Edits to a nanobody directed at a two-component response regulator

The target is a two-component response regulator from Enterobacteriaceae, possibly a single domain of it, with the sequence: MSRHTLELDGEPIKLTRAEYEMLVAFVTNPGEILSRERLLRMLSARRVENPDLRTVDVLIRRLRHKLSADLLVTQHGEGYFLAADVC

The starting nanobody, numbered sequentially rather than by an antibody scheme, is: QVQLVETGGGLVQTGGSLRLSCKASGRTFNIVIMGWFRQAPGKERDFVAKIIWNGGSTTYADSVKGRFTISRDNASNMVYLLMNNLKPEDTAVYYCAAMNLDEVLSRGRVKFQYWGQGTQVTVSS

Folding the sequences together gives this model.
Amino acid sequence: MSRHTLELDGEPIKLTRAEYEMLVAFVTNPGEILSRERLLRMLSARRVENPDLRTVDVLIRRLRHKLSADLLVTQHGEGYFLAADVC
Amino acid sequence: QVQLVETGGGLVQTGGSLRLSCKASGRTFNIVIMGWFRQAPGKERDFVAKIIWNGGSTTYADSVKGRFTISRDNASNMVYLLMNNLKPEDTAVYYCAAMNLDEVLSRGRVKFQYWGQGTQVTVSS
């Protein structure tokens, strides 16, 4: 089984490395609005191939399509955050 | 589903050392954080240490900083807790815990979902 395959509601969802690492960035920073610039730096630190700011927006769009439109919320002018309760 | 099995607990004298091990099996591909917690009799379960699987960043409770070390072996899906300079107040059942990305996404909650059975650590004076 691929390391970058998720299962949601019994359905396998295949993610690229960049998509997976972006999700990990949100999960490891719960409750935070992550700016495009911070997301870019985190992807670079996780050895994602030379991303740029447009890459961040493309990855967000792809994740919304693959997972849920409501999962990653745009905070206009500030960035994105994971729609999840922090415990 | 993730299964966690702790080993390495036992009886040790004050000032001694133990190394706990936790083996993760099942759907381990999407584990993002693993950690150790402990529960003394009549007390709530307390955080001890955690490690972010990707990158290996660690966090410790103040009561164990400098004495305990969490580490991982990605190849074997093992996490370890090296406990040095043990004190009677470290006596507890120690639990391994894991946070799985699938569960965070499906439940909308960032918390540890999987727990081991626990291993007893007893520190005698």

Every structure and every statement about binding below comes from computational prediction, not from measurement.

Step 1 makes R27N and N30F in CDR1, and the variant is predicted to underperform the working design, at this point the starting nanobody. Before the edits, binder R27 grazes target E7 and binder N30 hydrogen-bonds to the backbone of target T5. The variant cannot be placed on the target with confidence. A phenylalanine side chain cannot form that hydrogen bond, which may contribute. Neither edit is kept.

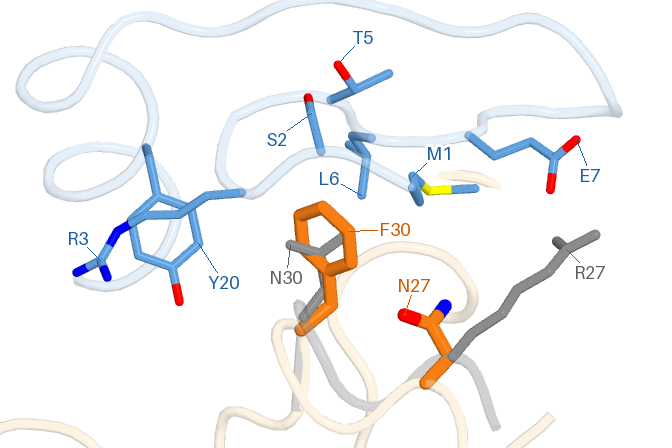
N30F and R27N near target T5, L6, E7 and Y20, with old side chains in gray, new ones in orange and target residues in blue. These views use one predicted model apiece and draw its polar contacts as dashes; the text counts only contacts that most of the models share.

Step 2 combines N30Q in CDR1 with G108V in CDR3, which together are expected to lower affinity. Binder G108 makes a backbone-to-backbone hydrogen bond with target D85, and the variant has no reliable pose. Glutamine keeps the amide of N30 but may hold it too far out for target T5, while a branched valine could strain the CDR3 backbone. Both are dropped.

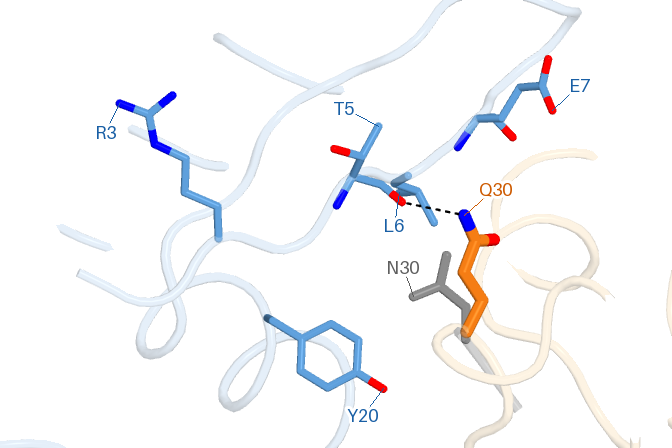
N30Q with target T5, L6, E7 and Y20.

Step 3 pairs N30Y with L105I in CDR3 and, in terms of predicted binding, is a setback. Binder L105 rests against target L23 and L71, a hydrophobic site where isoleucine offers the same volume in a different shape. Tyrosine is much bulkier than the asparagine it replaces. The variant's placement is uncertain, so neither edit can be singled out, and the working design stands.

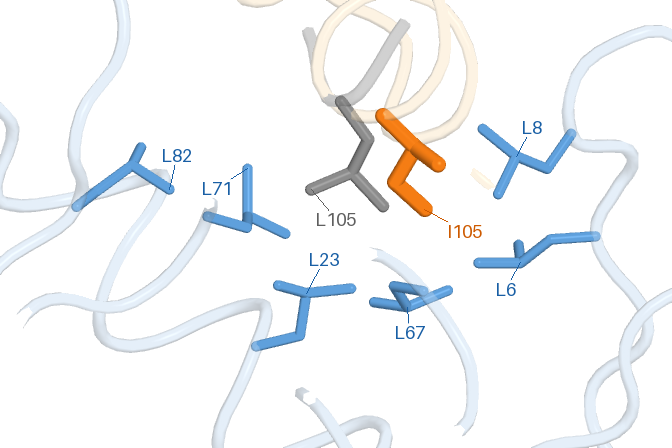
L105I among target L6, L8, L23, L67, L71 and L82.

Step 4 introduces R27T and N30R, and modelled binding falls short of the working design. Threonine removes the positive charge near target E7, and arginine puts a long, charged chain where a compact amide meets the target T5 backbone. No dependable pose emerges, and both are discarded. The pattern suggests a preference for asparagine at binder position 30, although each replacement comes with a second edit.

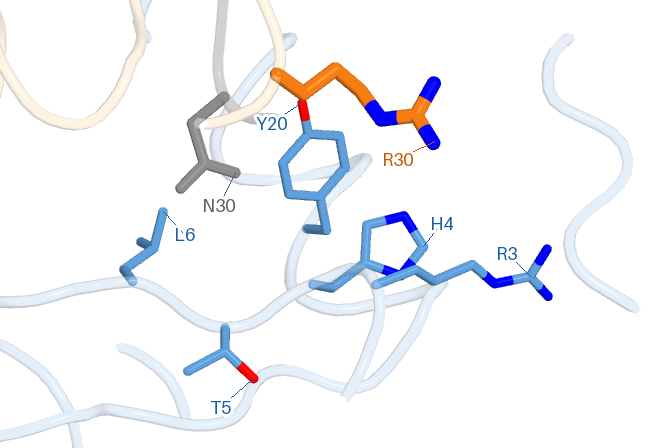
N30R beside target R3, H4, T5, L6 and Y20.

Step 5 makes L101V and S106W in CDR3, which are expected to weaken binding. Binder L101 sits in a hydrophobic patch formed by target L6, Y20, L23 and V27, whereas binder S106 only brushes target L8. The new complex is not predicted with confidence. Valine may be too short for the patch, and tryptophan may crowd its surroundings. Neither is retained.

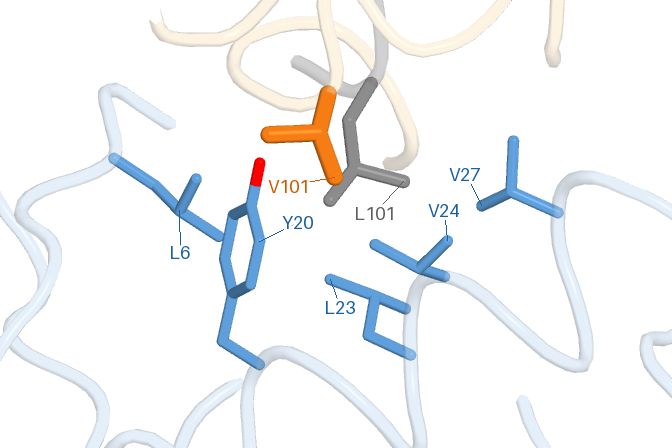
L101V with target L6, Y20, L23, V24 and V27.

Step 6 applies R109P and V110N in CDR3, a predicted loss relative to the working design. Binder R109 lies against target C87, while binder V110 touches target P30 and forms backbone hydrogen bonds with target D85 and C87. The variant finds no settled position. Proline could distort this paired stretch of backbone, and asparagine is a polar substitute at a nonpolar contact. Both edits are set aside.

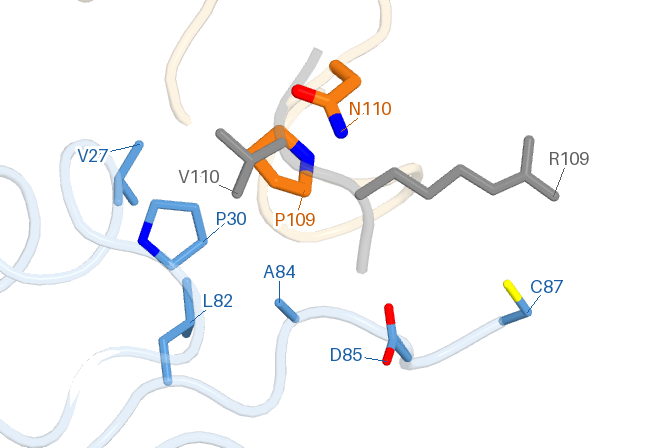
V110N and R109P near target P30, A84, D85 and C87.

Step 7 makes N54F in CDR2 and V104I in CDR3, and the variant's computed binding trails the working design. Binder N54 hydrogen-bonds to target E21, and binder V104 leans on target V27. Phenylalanine brings a large nonpolar ring to a charged site, and isoleucine adds bulk to an existing contact. Without a trustworthy pose, either remains a possible cause, and neither is adopted.

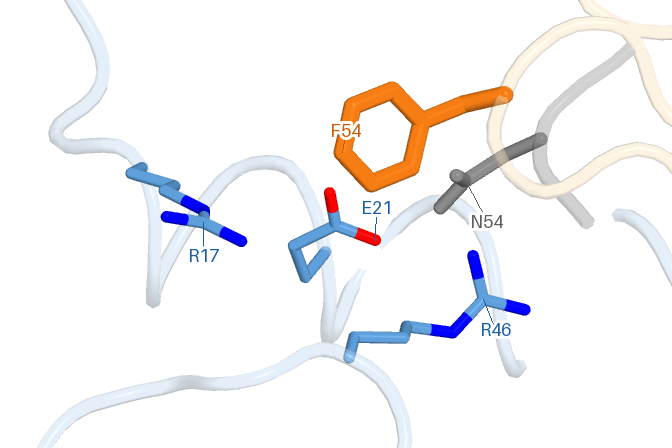
N54F with target R17, E21 and R46.

Step 8 introduces L101M and R109V in CDR3, which are expected to raise affinity. Binder M101 keeps the leucine's contacts with target L6, Y20, L23 and V27 and also reaches V24. Binder V109 lies against target D85 as well as C87. The flexible methionine plausibly fills the hydrophobic patch more fully, and valine suits an extended backbone, though the gain belongs to the pair. Both enter the working design.

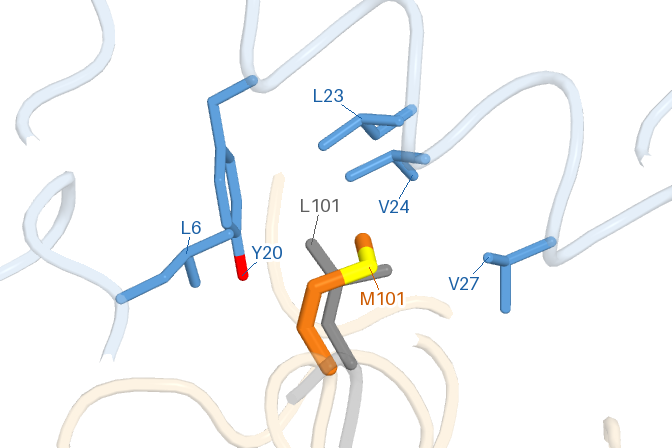
L101M among target L6, Y20, L23, V24 and V27.

Step 9 combines V110N with Q113S in CDR3 and, for predicted binding, is a large step backward. Binder Q113 has no stable contact with the target, whereas V110 supplies the contact with target P30 and the backbone pairing with D85 and C87. The variant cannot be docked convincingly. Because V110N also features in step 6, it is the likelier cause, though it is never tested alone. Both are rejected.

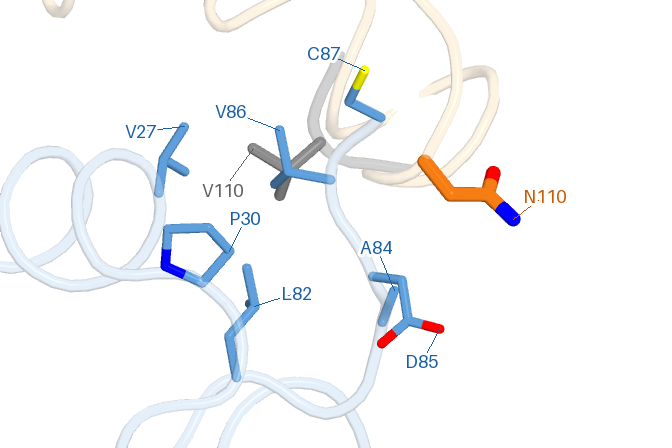
V110N with target V27, P30, D85, V86 and C87.

Step 10 makes N54D in CDR2 and M99W in CDR3, and the variant is predicted to bind far less well than the working design. Aspartate replaces a hydrogen-bond donor to target E21 with a negative charge that could repel it. Binder M99 only skims target V27, and there may be little room for tryptophan. The pose is unresolved, and neither edit is carried forward.

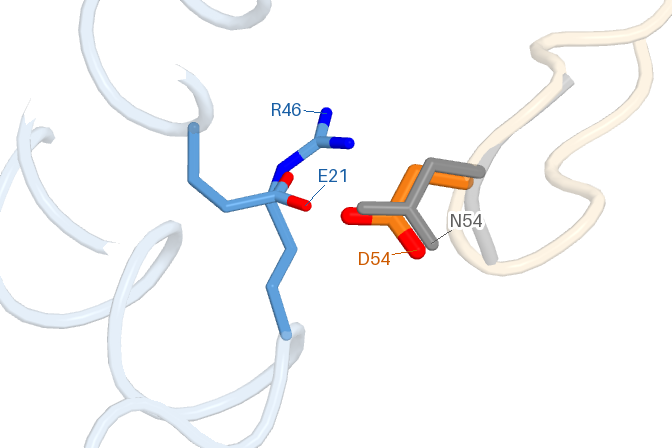
N54D near target E21 and R46, with the variant laid onto the earlier design's pose.

Step 11 pairs N30W with D102H in CDR3, which is expected to lower affinity sharply. Binder W30 spreads over target H4, T5, L6 and Y20 but gives up the hydrogen bond to the T5 backbone. Binder H102 keeps the aspartate's contact with target L6, and also touches E7 and bonds to its backbone. Binder L105 and V110 gain target L67 and V86, respectively. However, the salt bridge that binder R27 makes with target E7 in the working design disappears, as does the contact of binder M101 with target L6. The added surface apparently does not make up for these losses, and both edits are dropped.

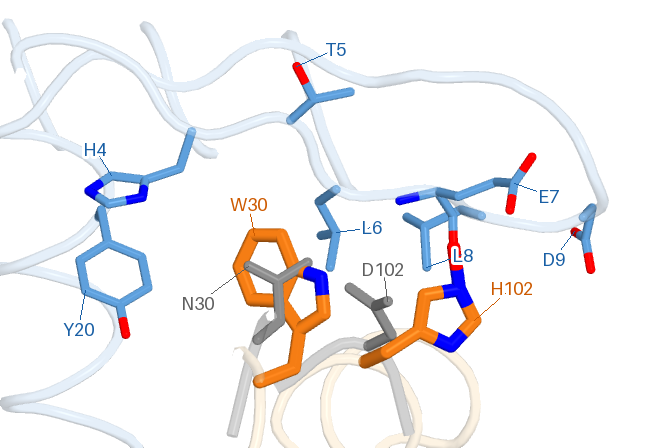
N30W and D102H with target H4, T5, L6, E7 and Y20.

Step 12 applies R27Y and V32F in CDR1, and predicted binding suffers a large decline. Tyrosine cannot form the salt bridge of binder R27 with target E7, and phenylalanine may be too large where binder V32 meets target V24. The variant's position is too uncertain to test either explanation, and the working design is unchanged.

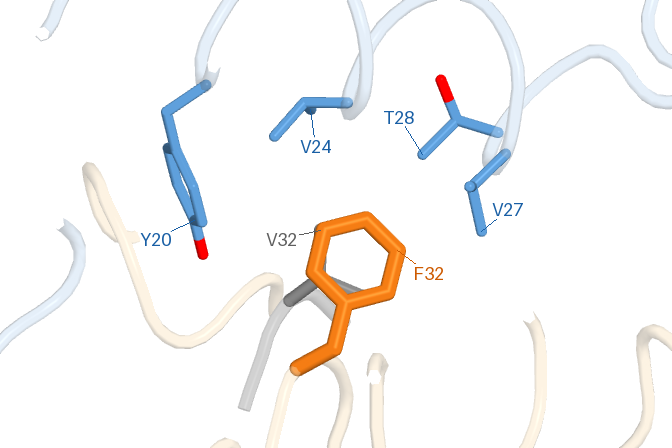
V32F beside target Y20, V24, V27 and T28.

Step 13 makes V32I and D102N, and the variant is modelled as a weaker binder than the working design. Binder I32 touches target V27 instead of V24. Binder N102 trades target L6 for contact with E7 and a hydrogen bond to its backbone, while binder L105 picks up target L6 and L67. The contacts are mostly rearranged and do not clearly explain the decline. Neither edit is kept.

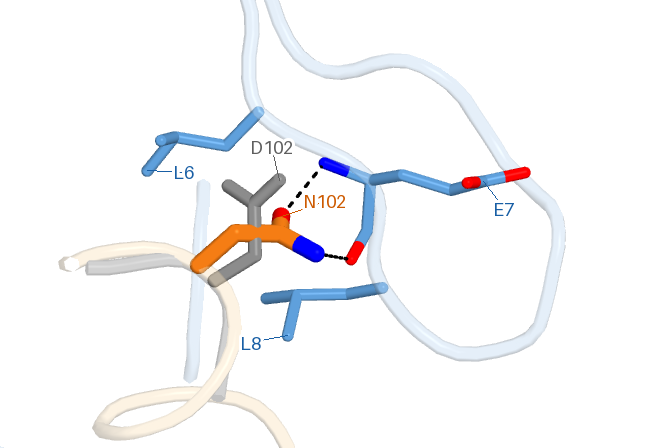
D102N with target L6, E7 and L8.

Step 14 introduces L105W and G108S, which are expected to reduce affinity greatly. Tryptophan may overfill the space that binder L105 occupies beside target L23 and L71. Serine adds a small polar group at a position that pairs with target D85 through its backbone. No credible pose is available to separate the effects, and both are discarded.

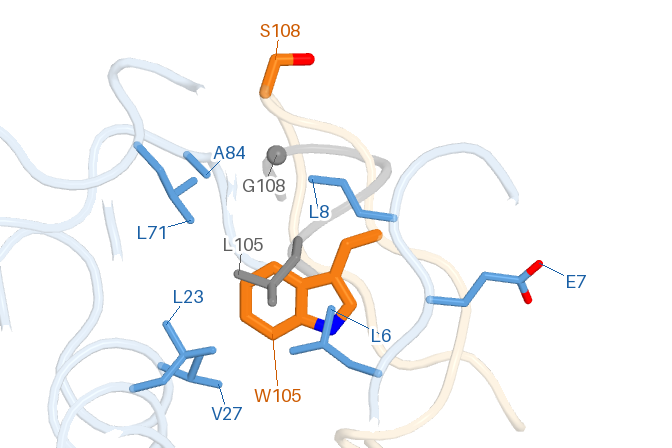
L105W and G108S near target L6, L8, L23, L71 and A84.

Step 15 combines G55D in CDR2 with S106N in CDR3 and, in terms of predicted binding, is a large improvement. Binder G55 has no steady partner, but D55 forms a salt bridge with target R46. Where the serine only grazes target L8, binder N106 rests against it and hydrogen-bonds to the backbone of target E7 and D9. Binder N30 also gains a hydrogen bond to target H4, while binder L105 loses target L23. Each edit puts a little-used position to work with complementary polar chemistry, so both may contribute. Both are carried forward.

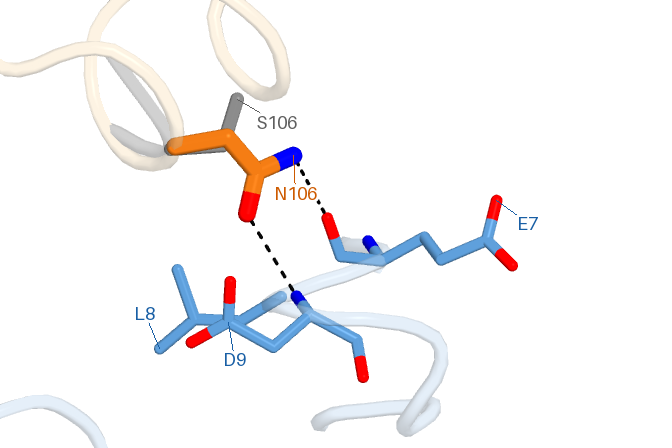
S106N with target E7, L8 and D9.

Step 16 makes M101L and G108L, and the variant's predicted binding parallels the working design. Returning to leucine at binder position 101 gives up target L23 and V24, while binder L108 adds target A84 and keeps the backbone bond with D85. Binder N30 loses target H4 and L6, and binder V32 loses target V24. A gain at position 108 may offset these losses. The working design stays as it is.

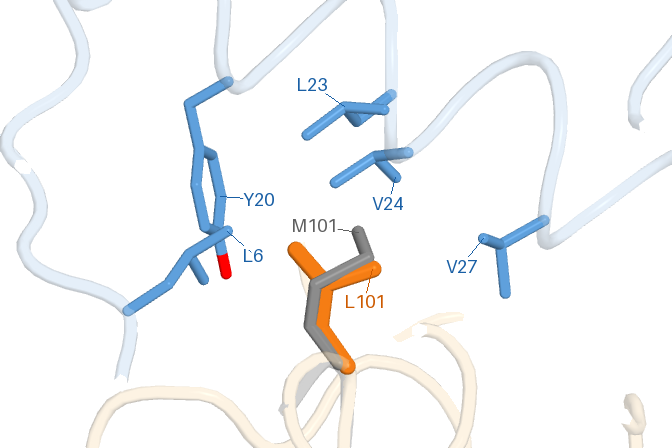
M101L among target L6, Y20, L23, V24 and V27.

Step 17 introduces N100R and G108M in CDR3, which are expected to strengthen binding. Binder position 100 has no lasting target contact before or after. Binder M108 preserves the backbone bond with target D85 and extends across target L71, A83 and A84, although binder L105 loses target L71 and binder N30 loses target L6. The methionine's new hydrophobic contacts are the more evident explanation, but an indirect effect of arginine cannot be excluded. Both join the working design.

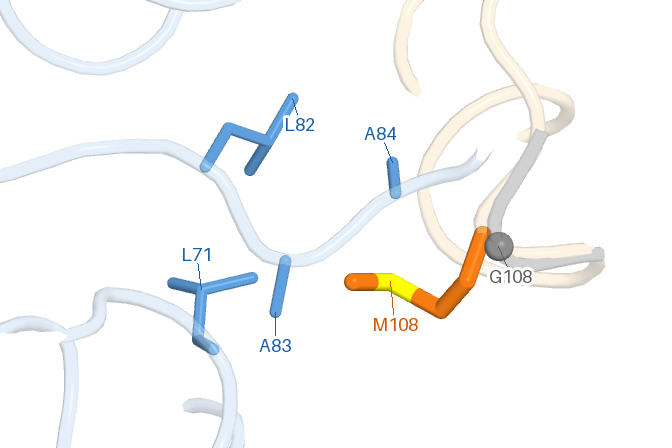
G108M with target L71, L82, A83 and A84.

Step 18 applies I52V in CDR2 and V109I in CDR3, which in predicted binding is neither a gain nor a loss. Binder V52 touches target T28 just as the isoleucine does. Binder I109 keeps target C87 but loses D85. Both positions appear to tolerate an exchange between these similar branched side chains, and the edits are not taken up.

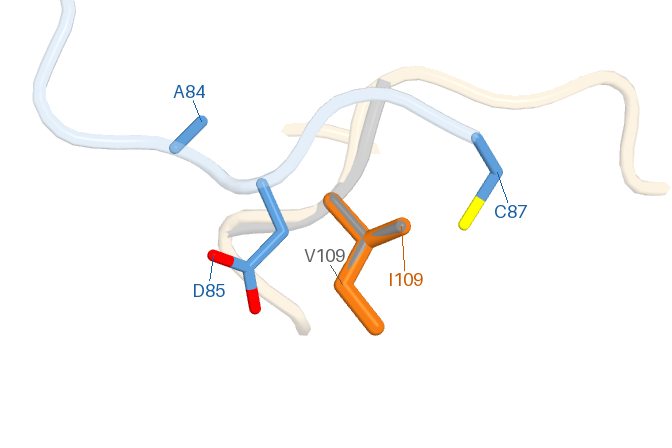
V109I beside target A84, D85 and C87.

Step 19 makes F29K in CDR1 and N54T in CDR2, and the variant is predicted to match the working design. Binder position 29 only brushes target T5 with either side chain. Binder T54 loses the hydrogen bond to target E21 and lies loosely near Y20, E21, V24 and R46, while binder N30 regains target L6. That bond therefore seems dispensable in this design, suggesting that any harm from N54F or N54D owes more to bulk or charge. Neither edit is kept.

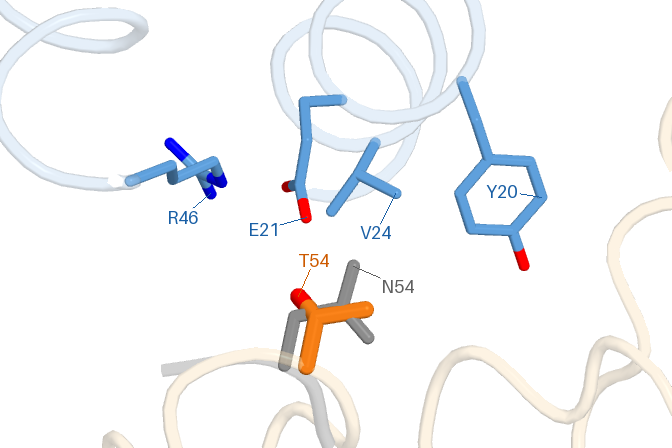
N54T near target Y20, E21, V24 and R46.

The best design overall comes from step 17 and carries G55D, N100R, L101M, S106N, G108M and R109V. It has a confidently modelled interface and is predicted to bind far better than the starting nanobody. Its sequence is: QVQLVETGGGLVQTGGSLRLSCKASGRTFNIVIMGWFRQAPGKERDFVAKIIWNDGSTTYADSVKGRFTISRDNASNMVYLLMNNLKPEDTAVYYCAAMRMDEVLNRMVVKFQYWGQGTQVTVSS

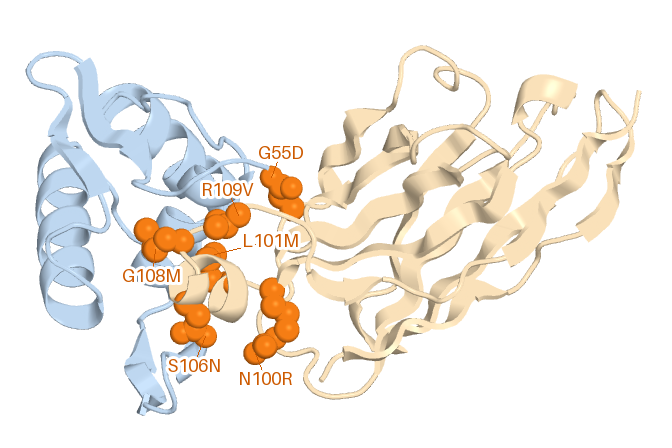
The whole final complex, with the target in pale blue, the binder in pale orange and side chains that differ from the start as orange spheres.

For this target, the predictions favor flexible hydrophobic side chains at two CDR3 sites: binder M101 against target L6, Y20, L23, V24 and V27, and binder M108 against target L71, A83 and A84. They also favor backbone pairing of binder positions 108 and 110 with the target's D85 to C87 tail, with valine or isoleucine at 109 and valine at 110. Modest aliphatic side chains suit binder positions 32, 52 and 104, which meet target V24, T28 and V27, respectively.

Around these contacts, the predictions favor matched polar groups: binder R27 for target E7, binder D55 for target R46, and the compact amides of binder N30 and N106 for the target backbone at T5 and at E7 and D9. Binder position 54 appears to accept a small, neutral polar residue. Since every edit is tested in a pair, the cautions are inferences. The predictions argue against replacing binder R27, N30, V32, D102 or L105, and against placing large aromatic rings at 54, 99 or 106, a negative charge at 54, proline at 109 or asparagine at 110.